# A two-helix minibinder against a Prevotellaceae DUF4840 protein

The starting design was a 66-residue minibinder that laid two helices against its target, a DUF4840 domain-containing protein from Prevotellaceae. Nothing was tested at the bench, so all structures and effects on binding here are a model's predictions.

Target sequence, possibly one domain of the protein: MKTIKMLFSVLIASTVLCSCSNDEEYSPMVASSVLNSLYVSVSDKQGEPMNSAELLSDGGFSVIEKKSKKKAKVAVRDYEGTEMLAFDVGLPDMKSMVYNEDRTEAQGTVELVMNIKGMKMPMIVNFIFTSSKDAAMFGGNGIRIKSIEYSNKAIRPTEKMGINSIRIRYDGKNTAIEPW

Starting binder: NDEEDEEAILFYQQLLTNLIQQLIKYKEYKENGDGDEETDVIIDQLYSMIDSVIEAFIDFLEEIQQ

On binder helix 1, Phe11 rested against the target's Met94, Phe129 and Ile143, with Tyr12 also on Met94 and Leu15 on Val34. The binder's Asn18 hydrogen-bonded to the target's Ser32, while its Asp5 and Glu7 formed salt bridges to the target's Lys95 and Arg103.

On helix 2, Met49 lay against the target's Ser33 and Val34, Ala56 against Leu91, and Phe60 against Lys95. The binder's Gln45, Ser48 and Ser52 hydrogen-bonded to the target's Met161 backbone, Asp88 and Asn36, respectively. Its Asp59 and Glu63 paired with the target's Lys70 and Lys67.

A script chose the binder mutations, each round building on the best design so far.

## Helix 1 and the middle of helix 2

Round 1 combined Glu4Thr, Tyr12Pro and Gln21Asp, and was predicted to bind more weakly than the start. Glu4 had only grazed the target's Lys95, and Gln21 its Ser19 and Tyr26, whereas Tyr12 had leaned on Met94. The variant could not be placed reliably. Proline lacks the amide hydrogen a helix needs, making it a likely culprit, though it was not tested alone.

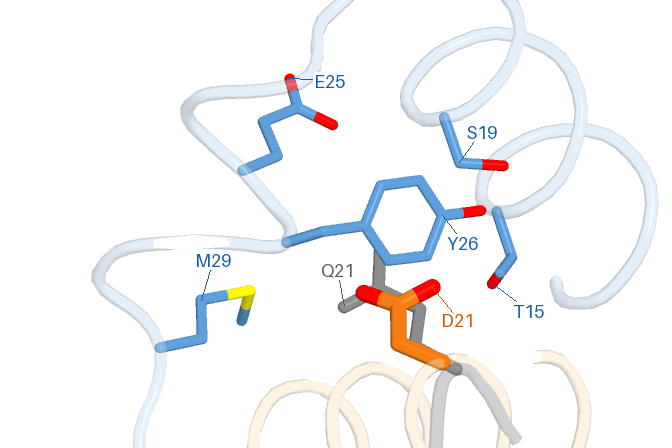
Gln21Asp, overlaid on the earlier pose near target Ser19, Tyr26 and Met29, with the old side chain gray, the new one orange and target residues blue. Dashes in these pictures mark polar contacts in a single prediction; the text counts only contacts that most of the models share.

Met49Lys, in round 2, was predicted to be severely damaging. Methionine had fitted against the target's Ser33 and Val34 strand, and with lysine no dependable pose emerged. Lysine is similarly long and flexible, so the cost of burying its charge is a plausible explanation.

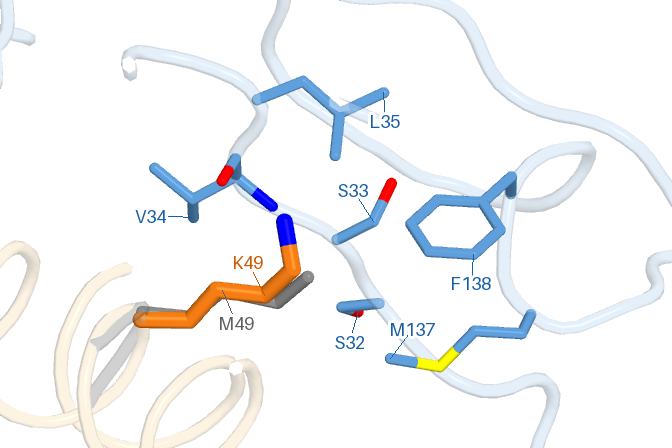
Met49Lys, overlaid on the earlier pose beside target Ser33, Val34 and Leu35.

Round 3 brought Lys25Phe, Ser52Val and Ala56Ser, and came out far behind in the prediction. Lys25 had no lasting target contact, but Ser52 had hydrogen-bonded to the target's Asn36 and Ala56 had touched its Leu91. Valine cannot make that bond, and serine puts a hydroxyl beside a greasy partner. With the variant's placement uncertain, the blame could not be divided.

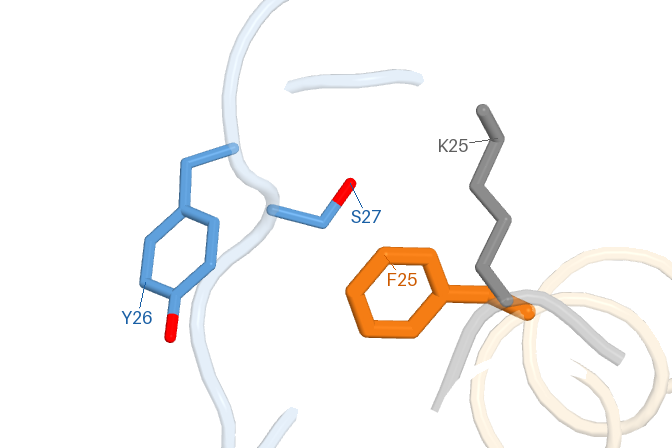
Lys25Phe with target Tyr26 and Ser27.

In round 4, Met49Phe was predicted to bind much more weakly. The fit against the target's Ser33 and Val34 gave way to an unresolved binding mode. Hydrophobicity alone seemed insufficient, perhaps because a rigid ring cannot follow the surface as methionine can.

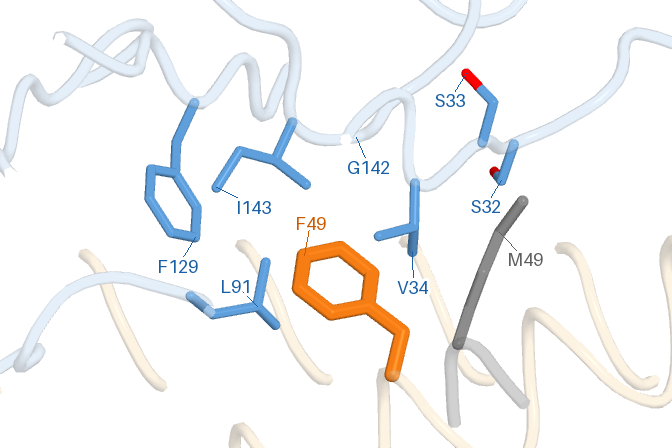
Met49Phe among target Ser33, Val34, Leu91 and Phe129.

## The ends of the helices and position 49

Round 5, with Asp5Glu, Leu16Val and Leu61Gly, was predicted to be neutral. Glu5 lay against the target's Lys95 without Asp5's salt bridge, and positions 16 and 61 had no persistent target contact before or after. The binder shifted: its Phe11 traded the target's Met94 for Ser131, its Ala8 reached Met94, and its Tyr12 bonded to the Pro92 backbone, while its Ala56 left Leu91. Gains and losses may have cancelled, and the mutations were not kept.

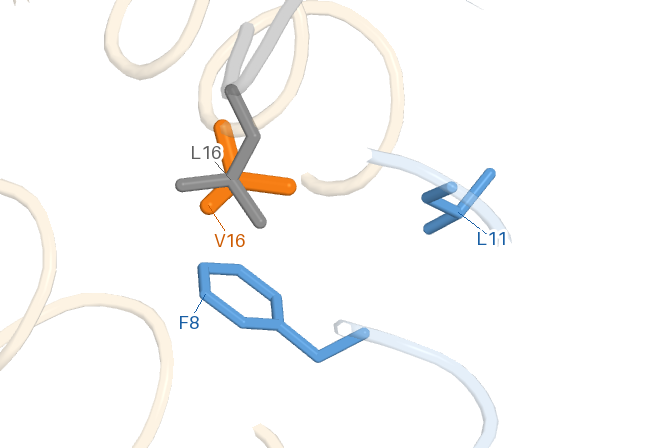
Leu16Val with target Phe8 and Leu11.

The prediction for Met49Glu in round 6 was strongly deleterious. No credible pose replaced the one with methionine on the target's Ser33 and Val34. Both signs of charge had now fared badly, which suggested that the site wanted nonpolar contact more than an ionic partner.

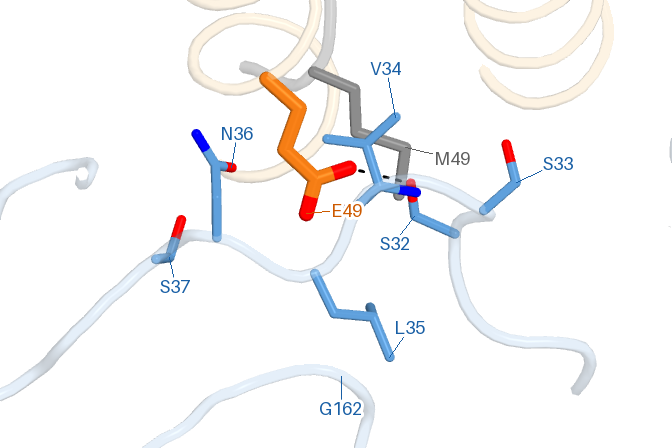
Met49Glu beside target Ser33, Val34 and Asn36.

Glu62Tyr, in round 7, was predicted to be tolerated, with no clear gain. The ring settled on the target's Ile4, which glutamate had only brushed, but the binder's Asn18 lost its hydrogen bond to the target's Ser32. Extra hydrophobic contact at this edge was apparently not enough, and Glu62 stayed.

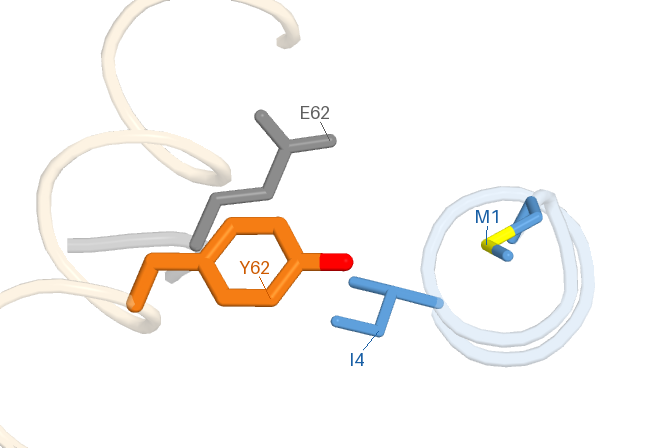
Glu62Tyr with target Met1 and Ile4.

Round 8 tried Met49Asn, which was predicted to bind more weakly. Asparagine is short and polar, probably a poor cover for the target's Ser33 and Val34, and the pose was again uncertain. The contacts did not explain why it cost less than the earlier replacements.

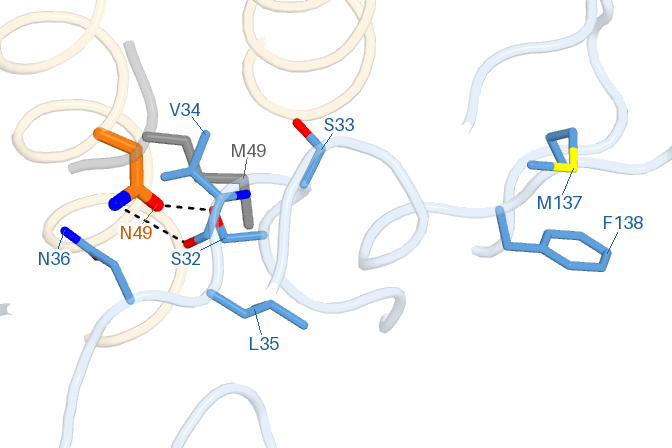
Met49Asn near target Ser33, Val34 and Phe138.

With Met49His, round 9 fell far behind in the prediction. Methionine's contact with the target's Ser33 and Val34 again had no trustworthy successor. Histidine is both rigid and polar, so the result fitted a preference for a pliable, nonpolar chain.

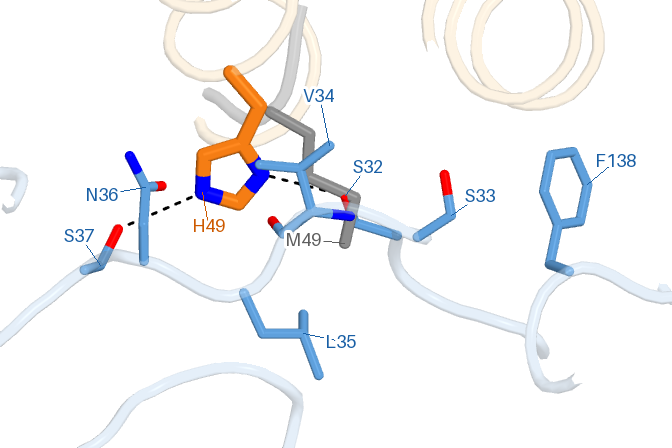
Met49His beside target Ser33, Val34 and Leu35.

## Helix 1 and the target loop around Ser32

Asn18Tyr was predicted to be highly damaging in round 10. The small amide had hydrogen-bonded to the target's Ser32, and the tyrosine variant found no convincing placement. A bulky ring probably could not reproduce that bond so close to the loop. The starting design remained the best design so far.

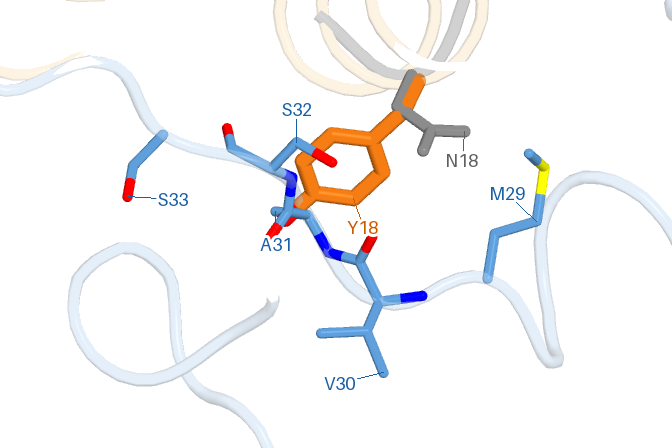
Asn18Tyr, overlaid on the earlier pose along target Met29 to Ser33.

Round 11 made Lys25Phe alone, and it was predicted to bind much more tightly. Neither lysine nor phenylalanine held a steady target contact. The visible change was at the binder's Asn18, which exchanged its earlier Ser32 bond for hydrogen bonds to the target's Val30 and Ser32 backbone, and also met Met29. The effect seemed indirect, and the contacts did not reveal how it arose.

This became the best design so far, and Phe25 was carried forward. In hindsight, round 3 had probably suffered from Ser52Val, Ala56Ser or both.

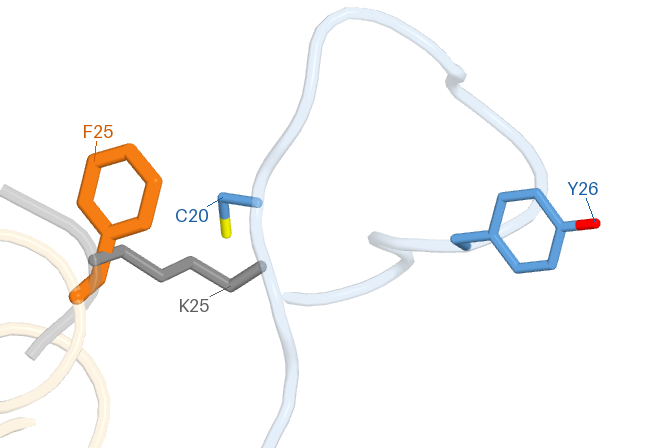
Lys25Phe with target Cys20 and Tyr26.

## The hydrophobic faces of the helices

Phe11Ser, Ile24Leu and Ile58Val together came out behind the Phe25 design in the prediction for round 12. Phe11 had nestled among the target's Met94, Phe129, Asn141 and Ile143, whereas serine only skimmed Met94, Tyr99 and Phe129. Val58 lost isoleucine's hold on the target's Ile4, Lys5 and Phe8, and position 24 stayed out of steady contact.

The binder moved, gaining contacts with the target's Met94, Lys95 and Asn141 but losing Asn18's backbone bonds. Shrinking the hydrophobic side chains probably hurt, though their separate costs were unknown.

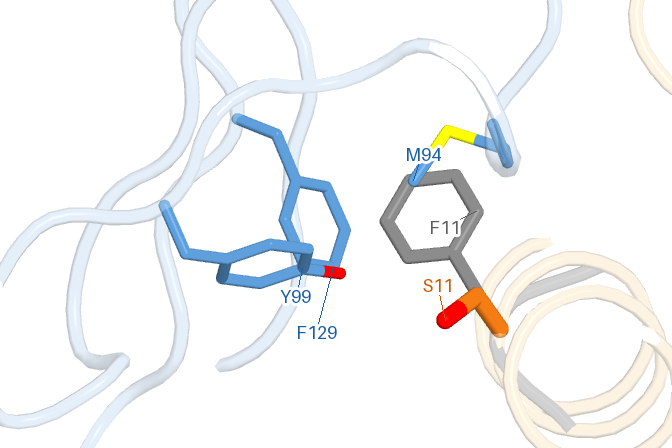
Phe11Ser with target Met94, Tyr99 and Phe129, the old binder overlaid on the new pose.

In round 13, Leu16Met was predicted to be strongly deleterious. In the Phe25 design, Leu16 touched the target's Ile12; methionine met Thr15 instead, and the pose changed. The binder's Gln13 and Leu15 picked up the target's Leu11 and Gly142, while its Asn18 abandoned the Val30 and Ser32 backbone for that of Asn141. Losing that loop register may explain the drop. Valine had been tolerated here in round 5, but in different company and before Phe25.

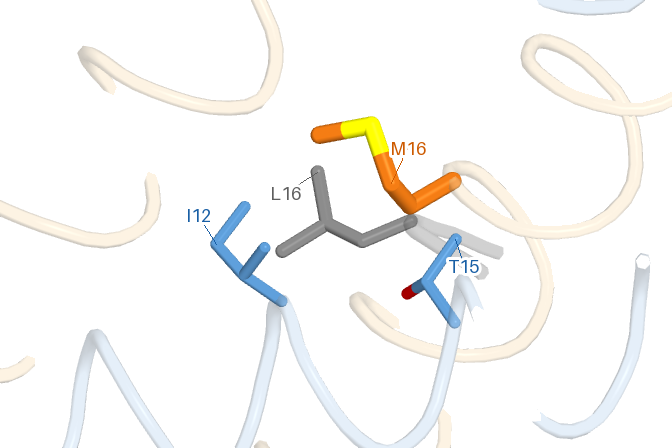
Leu16Met with target Ile12 and Thr15.

## Helix 2 and the polar contacts

Round 14 joined Asn18Ser, Met49Lys and Glu55Asp, and was predicted to bind far more weakly. Asn18 had held the target's Val30 and Ser32 backbone, Met49 had covered its Ser33 and Val34, and Glu55 had formed a salt bridge with its Lys70. No reliable pose remained. Met49Lys had been very costly alone, so little could be inferred about the other two.

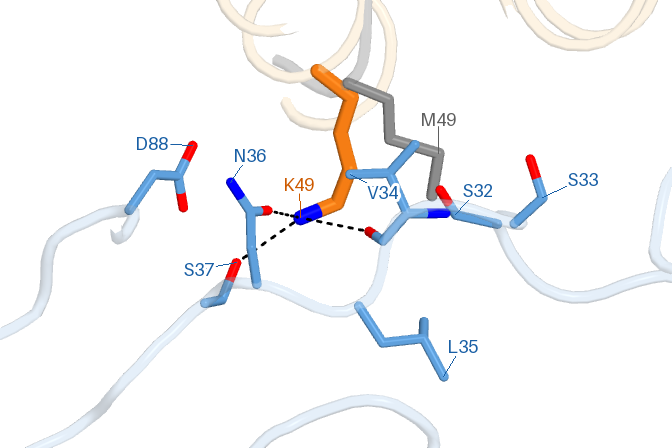
Met49Lys near target Ser33, Val34 and Asp88.

For Gln45Glu, round 15 returned a severely damaging prediction. Glutamine had hydrogen-bonded to the target's Met161 backbone, and the variant's placement was doubtful. Glutamate has nearly the same shape but is charged and cannot donate a hydrogen bond, which suggested that the neutral amide mattered.

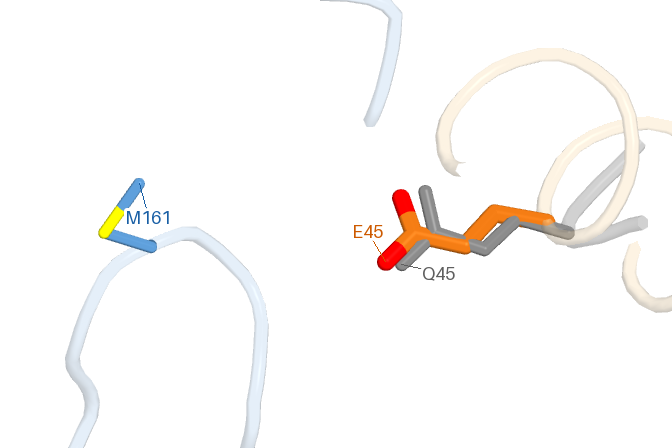
Gln45Glu with target Met161.

Ile54Trp, in round 16, left predicted binding essentially unchanged. Ile54 no longer had the contact with the target's Phe8 seen at the start, and tryptophan found no lasting partner either, although the pose moved. There seemed to be room for bulk but no reward, and isoleucine was retained.

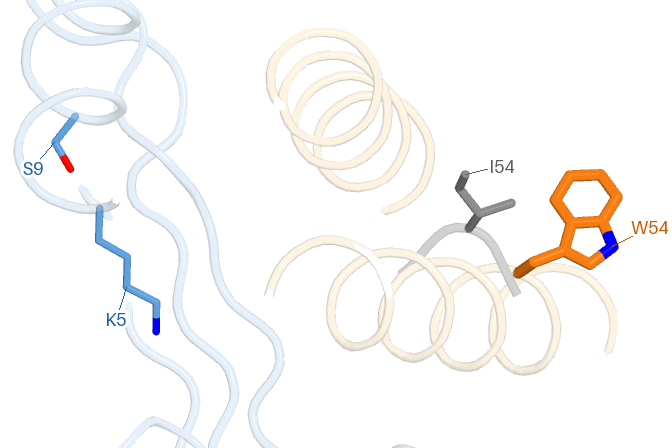
Ile54Trp with target Lys5 and Ser9.

## Positions 8, 24 and 55

Round 17 combined Ala8Ile, Ile24Thr and Glu55Asp, and was predicted to be advantageous relative to the Phe25 design. Ala8 had touched the target's Met94, and the larger isoleucine reached both Met94 and Lys95. Position 24 still had no steady partner, and the shorter Asp55 gave up the salt bridge to the target's Lys70.

Elsewhere, the binder's Glu4 and Gln13 gained contact with the target's Lys95 and Ile12, while its Glu7 lost the Arg103 salt bridge and its Phe11 lost Ile143. Fuller packing by Ile8 was a plausible source of the gain, but no variant isolated it. All three mutations were kept.

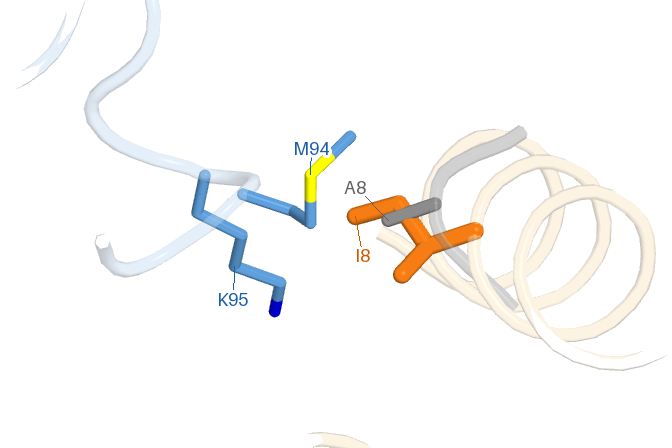
Ala8Ile with target Met94 and Lys95.

## The resulting complex

The best design overall carried Ala8Ile, Ile24Thr, Lys25Phe and Glu55Asp. It was predicted to bind much more tightly than the start, with a confidently modelled interface.

Final binder: NDEEDEEIILFYQQLLTNLIQQLTFYKEYKENGDGDEETDVIIDQLYSMIDSVIDAFIDFLEEIQQ

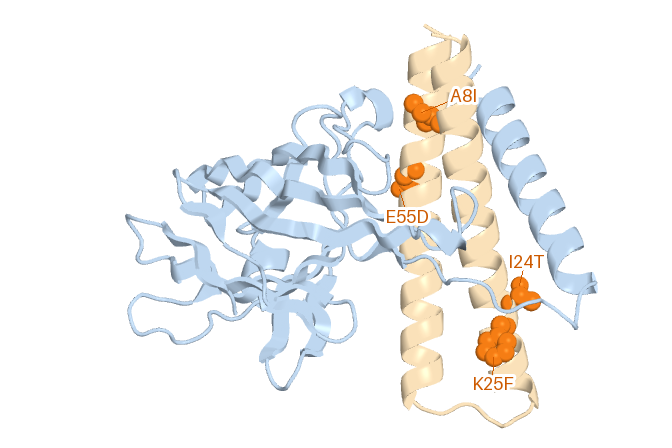
The whole final complex, with the target pale blue, the binder pale orange and side chains that differ from the start as orange spheres.

## What this target wants from a binder

The predictions favored methionine at binder position 49, against the target's Ser33 and Val34, over every charged, polar or aromatic alternative tried. They also favored neutral amides able to bond to target backbone: Asn18 at Val30 and Ser32, and Gln45 at Met161. Tyrosine at 18 and glutamate at 45 were changes to avoid.

Phe25 gave the only gain traceable to a single mutation, despite lacking a steady contact, and in its presence leucine was preferred to methionine at 16. Evidence from combined mutations favored hydrophobic bulk from binder Ile8, Phe11 and Tyr12 around the target's Met94. It also argued against proline at 12, and for keeping Ile58, Ser52 (opposite the target's Asn36) and Ala56 (opposite its Leu91).

Larger aromatics at binder positions 54 and 62 brought no predicted benefit. The binder's Asp5, Asp59 and Glu63 retained salt bridges to the target's Lys95, Lys70 and Lys67, but those from positions 7 and 55 disappeared in a design that came out ahead. Overall, the predictions favored well-fitted nonpolar side chains and backbone hydrogen bonds over keeping every charge pair.